Mutations in an antibody Fv directed at molybdopterin converting factor

Target, molybdopterin converting factor: MEIQIISFGKISEFIAHQKLEISDISNTDELKAYLETSFPLLSNMKYKLSLNKDIVQENTAISNQDTVGIMPPFSGG

Starting Fv, with heavy (HC) and light (LC) chains each numbered sequentially: VH: QVQLQQSDAELVKPGASVKISCKASGYTSTSSVMHWAKQKPEQGLEWIGYIFLSSGKAKYNEKFKGKATLTADKSSSTAYMQLNSLTSEDSAVYFCKRSPKDHWGQGTTLTVSS VL: DIQMTQSPASLSVSVGETVTITCRASENIGIQLAWYQQKQGKSPQLLVYAASYLADGVPSRFSGSGSGTQYSLKINSLQSEDFGSYYCQHHFSLPLTFGGGTRLEIK

Co-folded model of the target and the binder:
């Protein structure tokens, strides 16, 4: 499974836009765990995930070719 | 505060299997990853693999495929590592580590002796 | 696999000295690098994450630096409790390999 990662704001300084090959990640809770393991700076800051432009508010399934945004909680700030 | 408690030291014969446990206590987390590492005496650390605690999906260092099997019991917040077909080369201290924040268990000593 | 080459393998130093341990990655791993301290007979403990950020409770005499392929852990004014082994590990891609370690002995 391949997904697109798009980062915003300060997060883009340490997470580049990238395509991520994931074989055993199927939902946003698992993706969050993977991202915080790979980029521990996320674990010390507030951020939001989006899945295909919709903010993730609960554990949600991820499909091949989905786009995941990683963003600060308030973009105008 | 998360604490990791590993099962007691094991003394086993060659050819046997062993299952080492790592129990997390504190807040339940659906976004945590449990890692396992091996350390032989006077040697460095080797990464064995990790498991997503929420789903039980595991990823392995290729060197340990077939040797190690990682599982998790979400209801008890416990991760397990089974080691198969033990030889003296498997004698080591095995650690679990939870990420993020990288909390480590106390280690489990495995001695494989005839 | 990404190899982590750590140096020196061992070092004998006196209390009060400044120590630098290095770790080189065989590929660009950005800042996805951690440093661990392991005292004899104990489990490892996180010292530095994201190459340069001190973990909670780590004394300010420790500092991490580097990005790309070259990383350093520096200990200013070494204390007797700093004796032990030090390991780097990358978190860039699987397998998450460790460096070979540095044994720090108090002279």
């Amino acid at each position: 499974m391949e997904i697109q990662i798009i980062s915003f704001g300060k997060i883009s300084e340490f997470i580049a836009h990238q395509k991520l090959e994931i074989s055993d990640i199927s939902n946003t809770d698992e993706l969050k765990a993977y991202l915080e393991t790979s980029f521990p700076l996320l674990s010390n800051m507030k951020y939001k995930l989006s899945l295909n432009k919709d903010i993730v508010q609960e554990n949600t399934a991820i499909s091949n070719q989905d786009t995941v945004g990683i963003m600060p909680p308030f973009s105008g700030g | 505060q998360v604490q990791l408690q590993q099962s007691d030291a094991e003394l086993v014969k060659p050819g046997a299997s062993v299952k080492i446990s790592c129990k997390a206590s504190g807040y339940t987390s659906t976004s945590s990853v449990m890692h396992w590492a091996k350390q032989k005496p006077e040697q460095g650390l080797e990464w064995i693999g990790y498991i997503f605690l929420s789903s039980g999906k595991a990823k392995y260092n290729e060197k340990f495929k077939g040797k190690a099997t990682l599982t998790a019991d979400k209801s008890s917040s416990t991760a397990y590592m089974q080691l198969n077909s033990l030889t003296s080369e498997d004698s080591a201290v095995y650690f679990c580590k939870r990420s993020p924040k990288d909390h480590w268990g106390q280690g489990t000593t495995l001695t494989v002796s005839s | 696999d990404i190899q982590m080459t750590q140096s020196p393998a061992s070092l004998s130093v006196s209390v009060g000295e400044t120590v630098t341990i290095t770790c080189r990655a065989s590929e660009n791993i950005g800042i996805q690098l951690a440093w661990y301290q392991q005292k004899q007979g104990k489990s490892p403990q996180l010292l530095v994450y994201a190459a340069s950020y001190l973990a909670d409770g780590v004394p300010s005499r420790f500092s991490g630096s580097g990005s790309g392929t070259q990383y350093s852990l520096k200990i200013n004014s070494l204390q007797s409790e700093d004796f032990g082994s030090y390991y780097c590990q990358h978190h860039f891609s699987l397998p998450l390999t460790f460096g070979g370690g540095t044994r720090l002995e108090i002279k």

All structures and changes in binding described here were computed, and none was tested experimentally.

The first variant had phenylalanine in place of HC Tyr50, proline in place of LC Ile31, glycine in place of LC Ala50 and tryptophan in place of LC Tyr53. The first two original residues only grazed the target, while the other two lay against its Leu41. Predicted binding was weaker than for the starting design, which remained the running best. No reliable pose emerged, but removing a methyl group and enlarging a ring may have spoiled the fit around target Leu41.

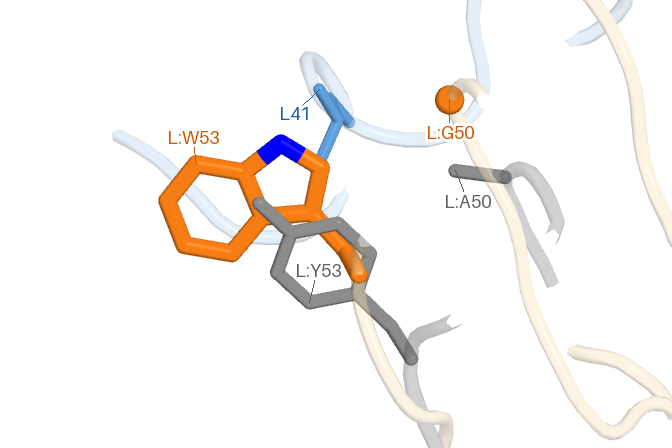
Tryptophan at LC 53 and glycine at LC 50 near target Leu41, with old side chains gray, new ones orange and target residues blue. Here and below, any dashes link polar atoms that lie close in one sampled model; the description keeps to bonds found in a majority of the models.

Next came asparagine in place of HC Ser31, arginine in place of HC Phe52 and threonine in place of HC Ser99. The serines had contacted target Ala33 and Thr37, respectively, and the phenylalanine had covered target Ile25, Glu30, Ala33 and Tyr34. The combination was computed to be highly unfavorable. Its contacts were uncertain, though arginine probably suited that partly nonpolar patch poorly.

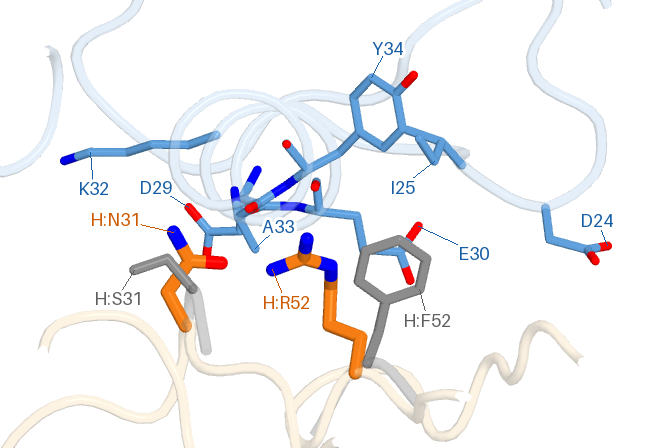
Arginine at HC 52 and asparagine at HC 31, overlaid on the earlier pose near target Ile25, Glu30, Ala33 and Tyr34.

Another variant carried tyrosine in place of HC His35, leucine in place of HC Pro100 and asparagine in place of LC His91. Both histidines had brushed target Thr37, and the proline had rested on target Glu36 and Ser43. Predicted binding was much weaker, with no dependable pose. Losing the rigid proline might have loosened CDR-H3.

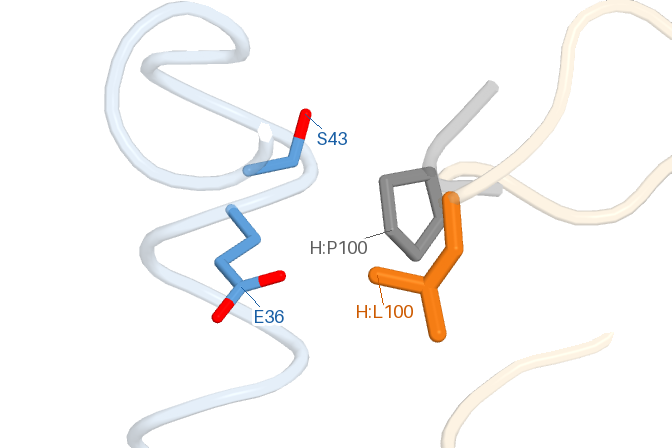
Leucine at HC 100, overlaid on the earlier pose near target Glu36 and Ser43.

Proline in place of HC Ser31 was combined with valine in place of HC Ser55 and aspartate in place of HC Ser99. The first serine had touched target Ala33, and the others had hydrogen-bonded to target Glu30 and Thr37, respectively. These mutations were computed to be strongly unfavorable. The binding mode was unresolved, but the loss of two hydrogen-bonding hydroxyls was a plausible cause.

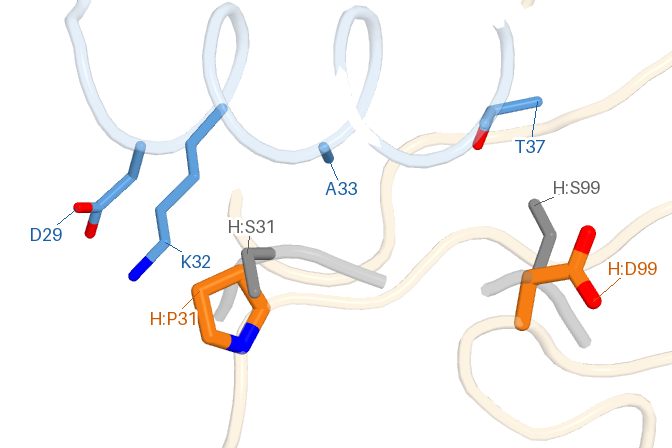
Proline at HC 31 and aspartate at HC 99, overlaid on the earlier pose near target Asp29, Ala33 and Thr37.

The fifth variant had isoleucine in place of HC Ser31, valine in place of HC Ser99, tyrosine in place of HC Lys101 and glutamine in place of LC Phe92. The serines had met target Ala33 and Thr37, the lysine had reached target Ser43 and Asn44, and the phenylalanine had lacked a consistent partner. Much weaker binding was predicted, and the Fv could not be placed reliably. Valine has no hydroxyl to offer target Thr37, which may have contributed.

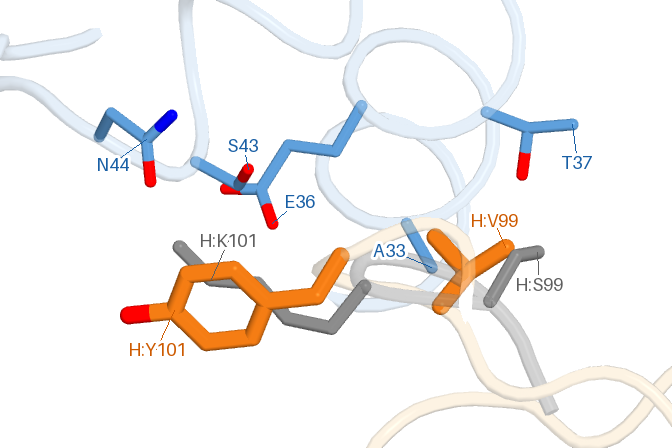
Valine at HC 99 and tyrosine at HC 101 near target Thr37, Ser43 and Asn44.

Arginine in place of HC Tyr50 was tried with serine in place of LC Tyr49, isoleucine in place of LC Ala50 and asparagine in place of LC Tyr53. The HC tyrosine had skimmed target Tyr34. All three LC residues had contacted target Leu41, and the framework residue LC Tyr49 had also touched target Pro40 and hydrogen-bonded to Asn44. Predicted binding was weaker. No clear pose was obtained, but removing two LC rings could have uncovered the target's nonpolar Pro40 and Leu41.

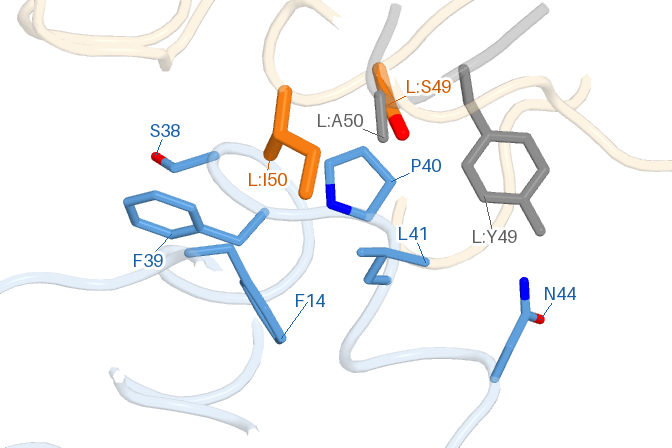
Isoleucine at LC 50 and serine at LC 49 near target Pro40, Leu41 and Asn44.

The next variant put alanine in place of HC Ser55, leucine in place of LC Ile31, threonine in place of LC Tyr49 and isoleucine in place of LC Tyr53. The serine had hydrogen-bonded to target Glu30, the original isoleucine had grazed target Phe14 and Leu41, and both tyrosines had pressed against that leucine. The set was computed to be very unfavorable. Its geometry was uncertain, although smaller branched residues probably could not replace the tyrosines' broad surfaces.

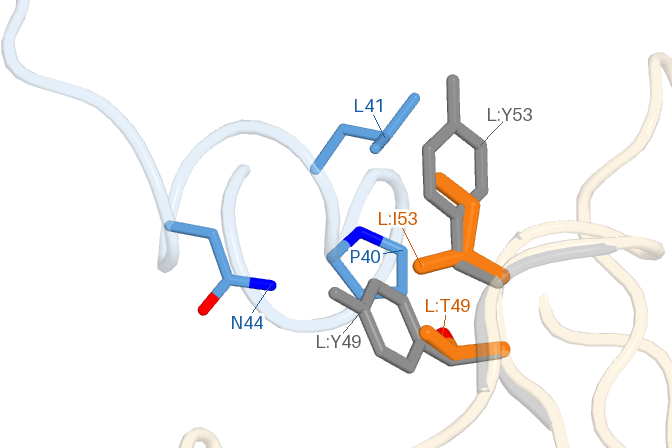
Threonine at LC 49 and isoleucine at LC 53, overlaid on the earlier pose near target Pro40, Leu41 and Asn44.

Valine in place of HC Ser31 came with asparagine in place of HC Phe52 and tyrosine in place of HC Lys59. The serine and phenylalanine had shared target Ala33, while the lysine had formed a hydrogen bond with target Ser23 and a salt bridge with Asp24. Binding was predicted to be far weaker, without a settled pose. Loss of either the aromatic packing or the charge pair could have been responsible.

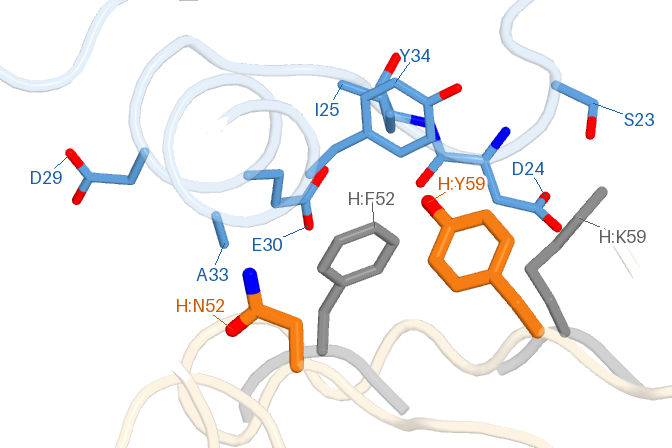
Asparagine at HC 52 and tyrosine at HC 59, overlaid on the earlier pose near target Ser23, Asp24, Ile25 and Glu30.

The ninth variant had aspartate in place of both HC Val33 and HC Phe52, and alanine in place of LC Tyr49. Both HC residues had lain against target Ala33, and the tyrosine against target Pro40 and Leu41. This was computed to be highly unfavorable. New contacts could not be assigned, but the added carboxylates may have been repelled by target Asp24 and Glu30.

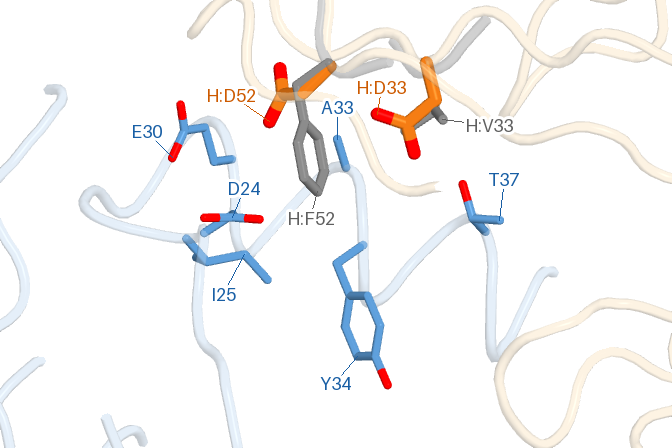
Aspartates at HC 52 and HC 33, overlaid on the earlier pose near target Asp24, Glu30 and Ala33.

Alanine in place of HC Val33, glutamate in place of HC Ser99 and asparagine in place of LC Tyr53 followed. The original residues had contacted target Ala33, Thr37 and Leu41, respectively. Predicted binding was much weaker. The pose was ill defined, but reduced nonpolar contact and crowding beside target Thr37 were possible causes.

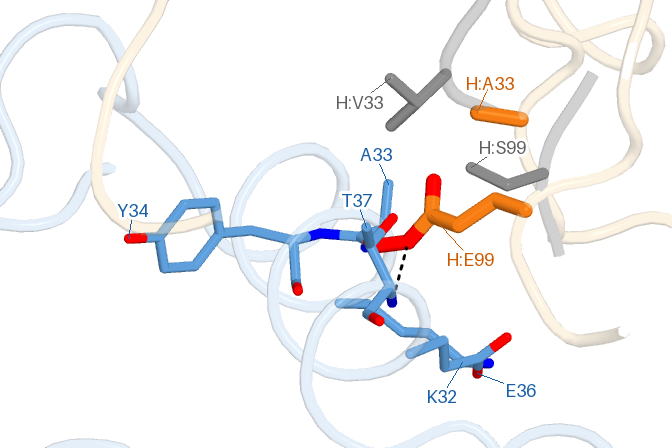
Glutamate at HC 99 and alanine at HC 33 near target Ala33, Glu36 and Thr37.

The starting design then received isoleucine in place of HC Val33 and histidine in place of both LC Tyr53 and LC Leu94. The valine had touched target Ala33 and the tyrosine target Leu41, while the LC leucine had made no lasting contact. Predicted binding was much stronger, and this variant became the running best.

HC Ile33 and LC His53 kept their predecessors' partners, and LC His94 lightly touched target Tyr34. Elsewhere, HC Ser31 gained contact with target Asp29, HC Tyr50 met target Asp24, and HC Ser54 hydrogen-bonded to target Glu30. HC Phe52 left target Ala33, and HC Lys57 lost its hydrogen bond to target Ser26 and its salt bridge to Glu30. The larger isoleucine may have reseated the heavy chain, but the contacts did not clearly explain so large a gain, and no mutation was tested alone.

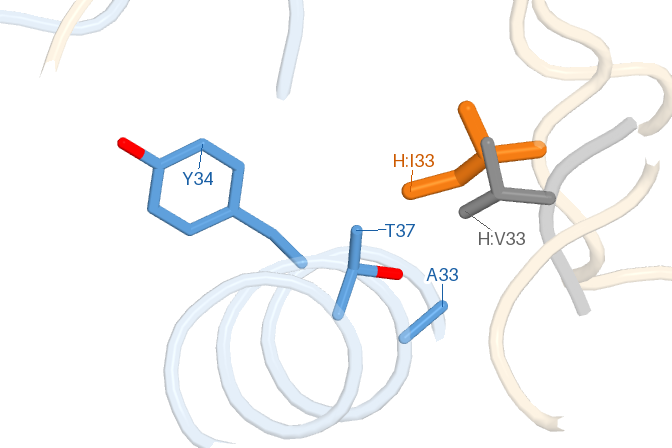
Isoleucine in place of HC Val33 near target Ala33, Tyr34 and Thr37.

On this background, the next variant had isoleucine in place of HC Ser31, valine in place of HC Ile33 and asparagine in place of LC Ile31. The HC residues had contacted target Asp29 and Ala33, and the LC residue had brushed target Phe14 and Leu41. The change was computed to be strongly unfavorable and gave no trustworthy pose. This was consistent with a preference for isoleucine at HC 33, although a nonpolar residue beside target Asp29 could also have been costly.

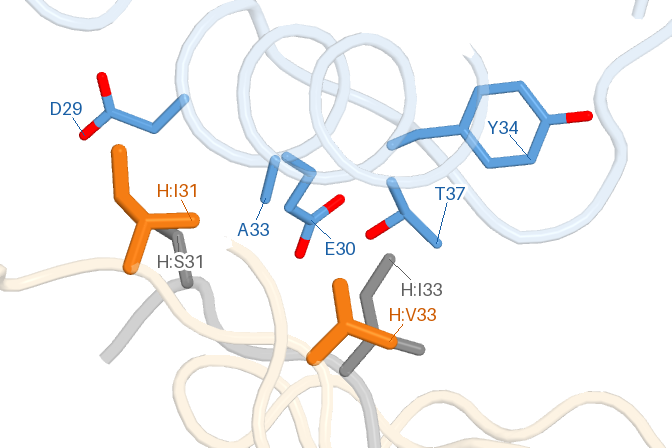
Isoleucine at HC 31 and valine at HC 33 near target Asp29 and Ala33.

A CDR-H2 variant put arginine in place of HC Tyr50, alanine in place of HC Phe52, aspartate in place of HC Ser55 and tyrosine in place of HC Lys57. In the running best, the serine hydrogen-bonded to target Glu30 and the other three contacted target Asp24, with the phenylalanine also covering Ile25 and Glu30. Far weaker binding was predicted. The arrangement was uncertain, but losing ring packing and placing a carboxylate beside target Glu30 were likely penalties.

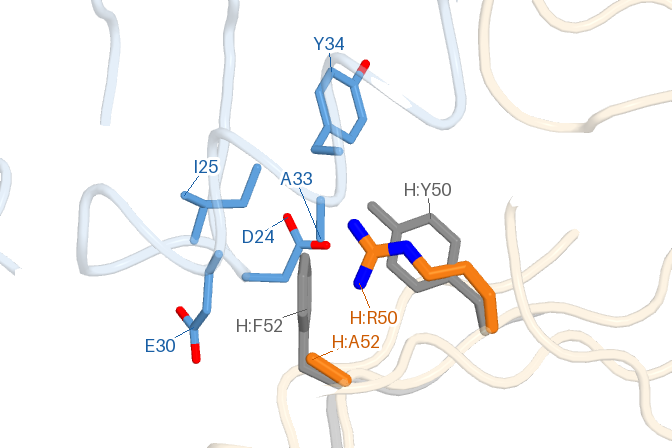
Alanine at HC 52 and arginine at HC 50, overlaid on the earlier pose near target Asp24, Ile25, Glu30 and Tyr34.

Lysine in place of HC Ser31 was combined with tryptophan in place of HC Tyr50, aspartate in place of LC Ser52 and threonine in place of LC His91. The HC serine had touched target Asp29, the tyrosine had hydrogen-bonded to target Asp24, and the histidine to the backbone of target Thr37. The LC serine had no regular partner. Predicted binding was stronger, and all four mutations passed into the running best.

HC Trp50 kept the hydrogen bond to target Asp24 and lay against Tyr34, as suits a large ring with an NH donor. LC Thr91 nestled against target Ser38 with hydrogen bonds involving both backbones, and LC Gln32 gained a hydrogen bond to the same serine. HC Lys31 touched target Asp29 without a salt bridge, and LC Asp52 made no persistent contact. The new interactions at target Tyr34 and Ser38 plausibly helped, though their contributions could not be separated.

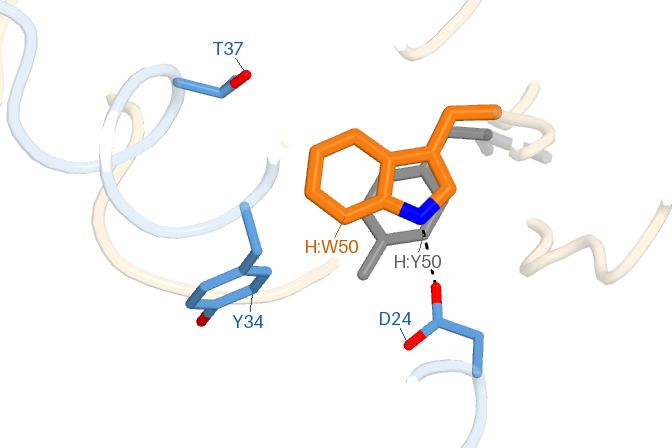
Tryptophan in place of HC Tyr50 near target Asp24, Tyr34 and Thr37.

That design received glutamine in place of HC Ser99, leucine in place of HC Pro100 and tryptophan in place of LC His53. The serine had hydrogen-bonded to target Thr37, the proline had rested on target Ala33 and Glu36, and the histidine on target Leu41. These mutations were computed to be highly unfavorable. No convincing pose was found, perhaps because the larger side chains crowded closely fitting sites.

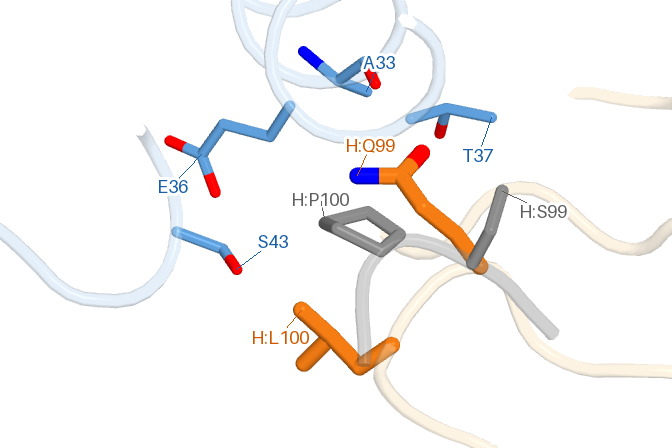
Glutamine at HC 99 and leucine at HC 100, overlaid on the earlier pose near target Ala33, Glu36 and Thr37.

The best design overall was the fourteenth variant, with much stronger predicted binding than the start and a confidently modeled interface. It carried HC Lys31, Ile33 and Trp50, and LC Asp52, His53, Thr91 and His94.

Its sequence was: VH: QVQLQQSDAELVKPGASVKISCKASGYTSTKSIMHWAKQKPEQGLEWIGWIFLSSGKAKYNEKFKGKATLTADKSSSTAYMQLNSLTSEDSAVYFCKRSPKDHWGQGTTLTVSS VL: DIQMTQSPASLSVSVGETVTITCRASENIGIQLAWYQQKQGKSPQLLVYAADHLADGVPSRFSGSGSGTQYSLKINSLQSEDFGSYYCQHTFSHPLTFGGGTRLEIK

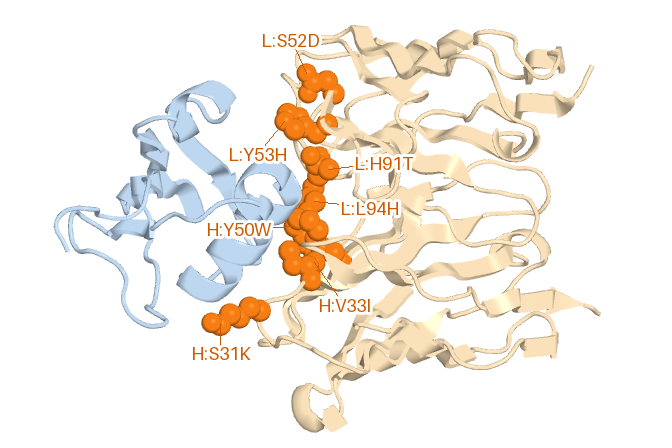
The final complex, with the target pale blue, the Fv pale orange and side chains that differ from the start as orange spheres.

Overall, the predictions favored aromatic residues at HC 50 and 52 against target Asp24, Ile25, Glu30 and Tyr34, and isoleucine at HC 33 against target Ala33. The target's acidic residues were met by serine hydroxyls at HC 54 and 55 and lysines at HC 31, 57 and 59, while compact HC Ser99 and Pro100 fitted the helix around target Glu36 and Thr37. On the light chain, the favored arrangement was LC Tyr49, Ala50 and His53 around target Pro40 and Leu41, with polar LC Gln32 and Thr91 at target Ser38. Although mutations were only assessed in groups, the predictions argued against removing the rings at HC 52 or LC 49, enlarging HC 99 or 100, putting tryptophan at LC 53, or adding carboxylates opposite target Asp24 and Glu30.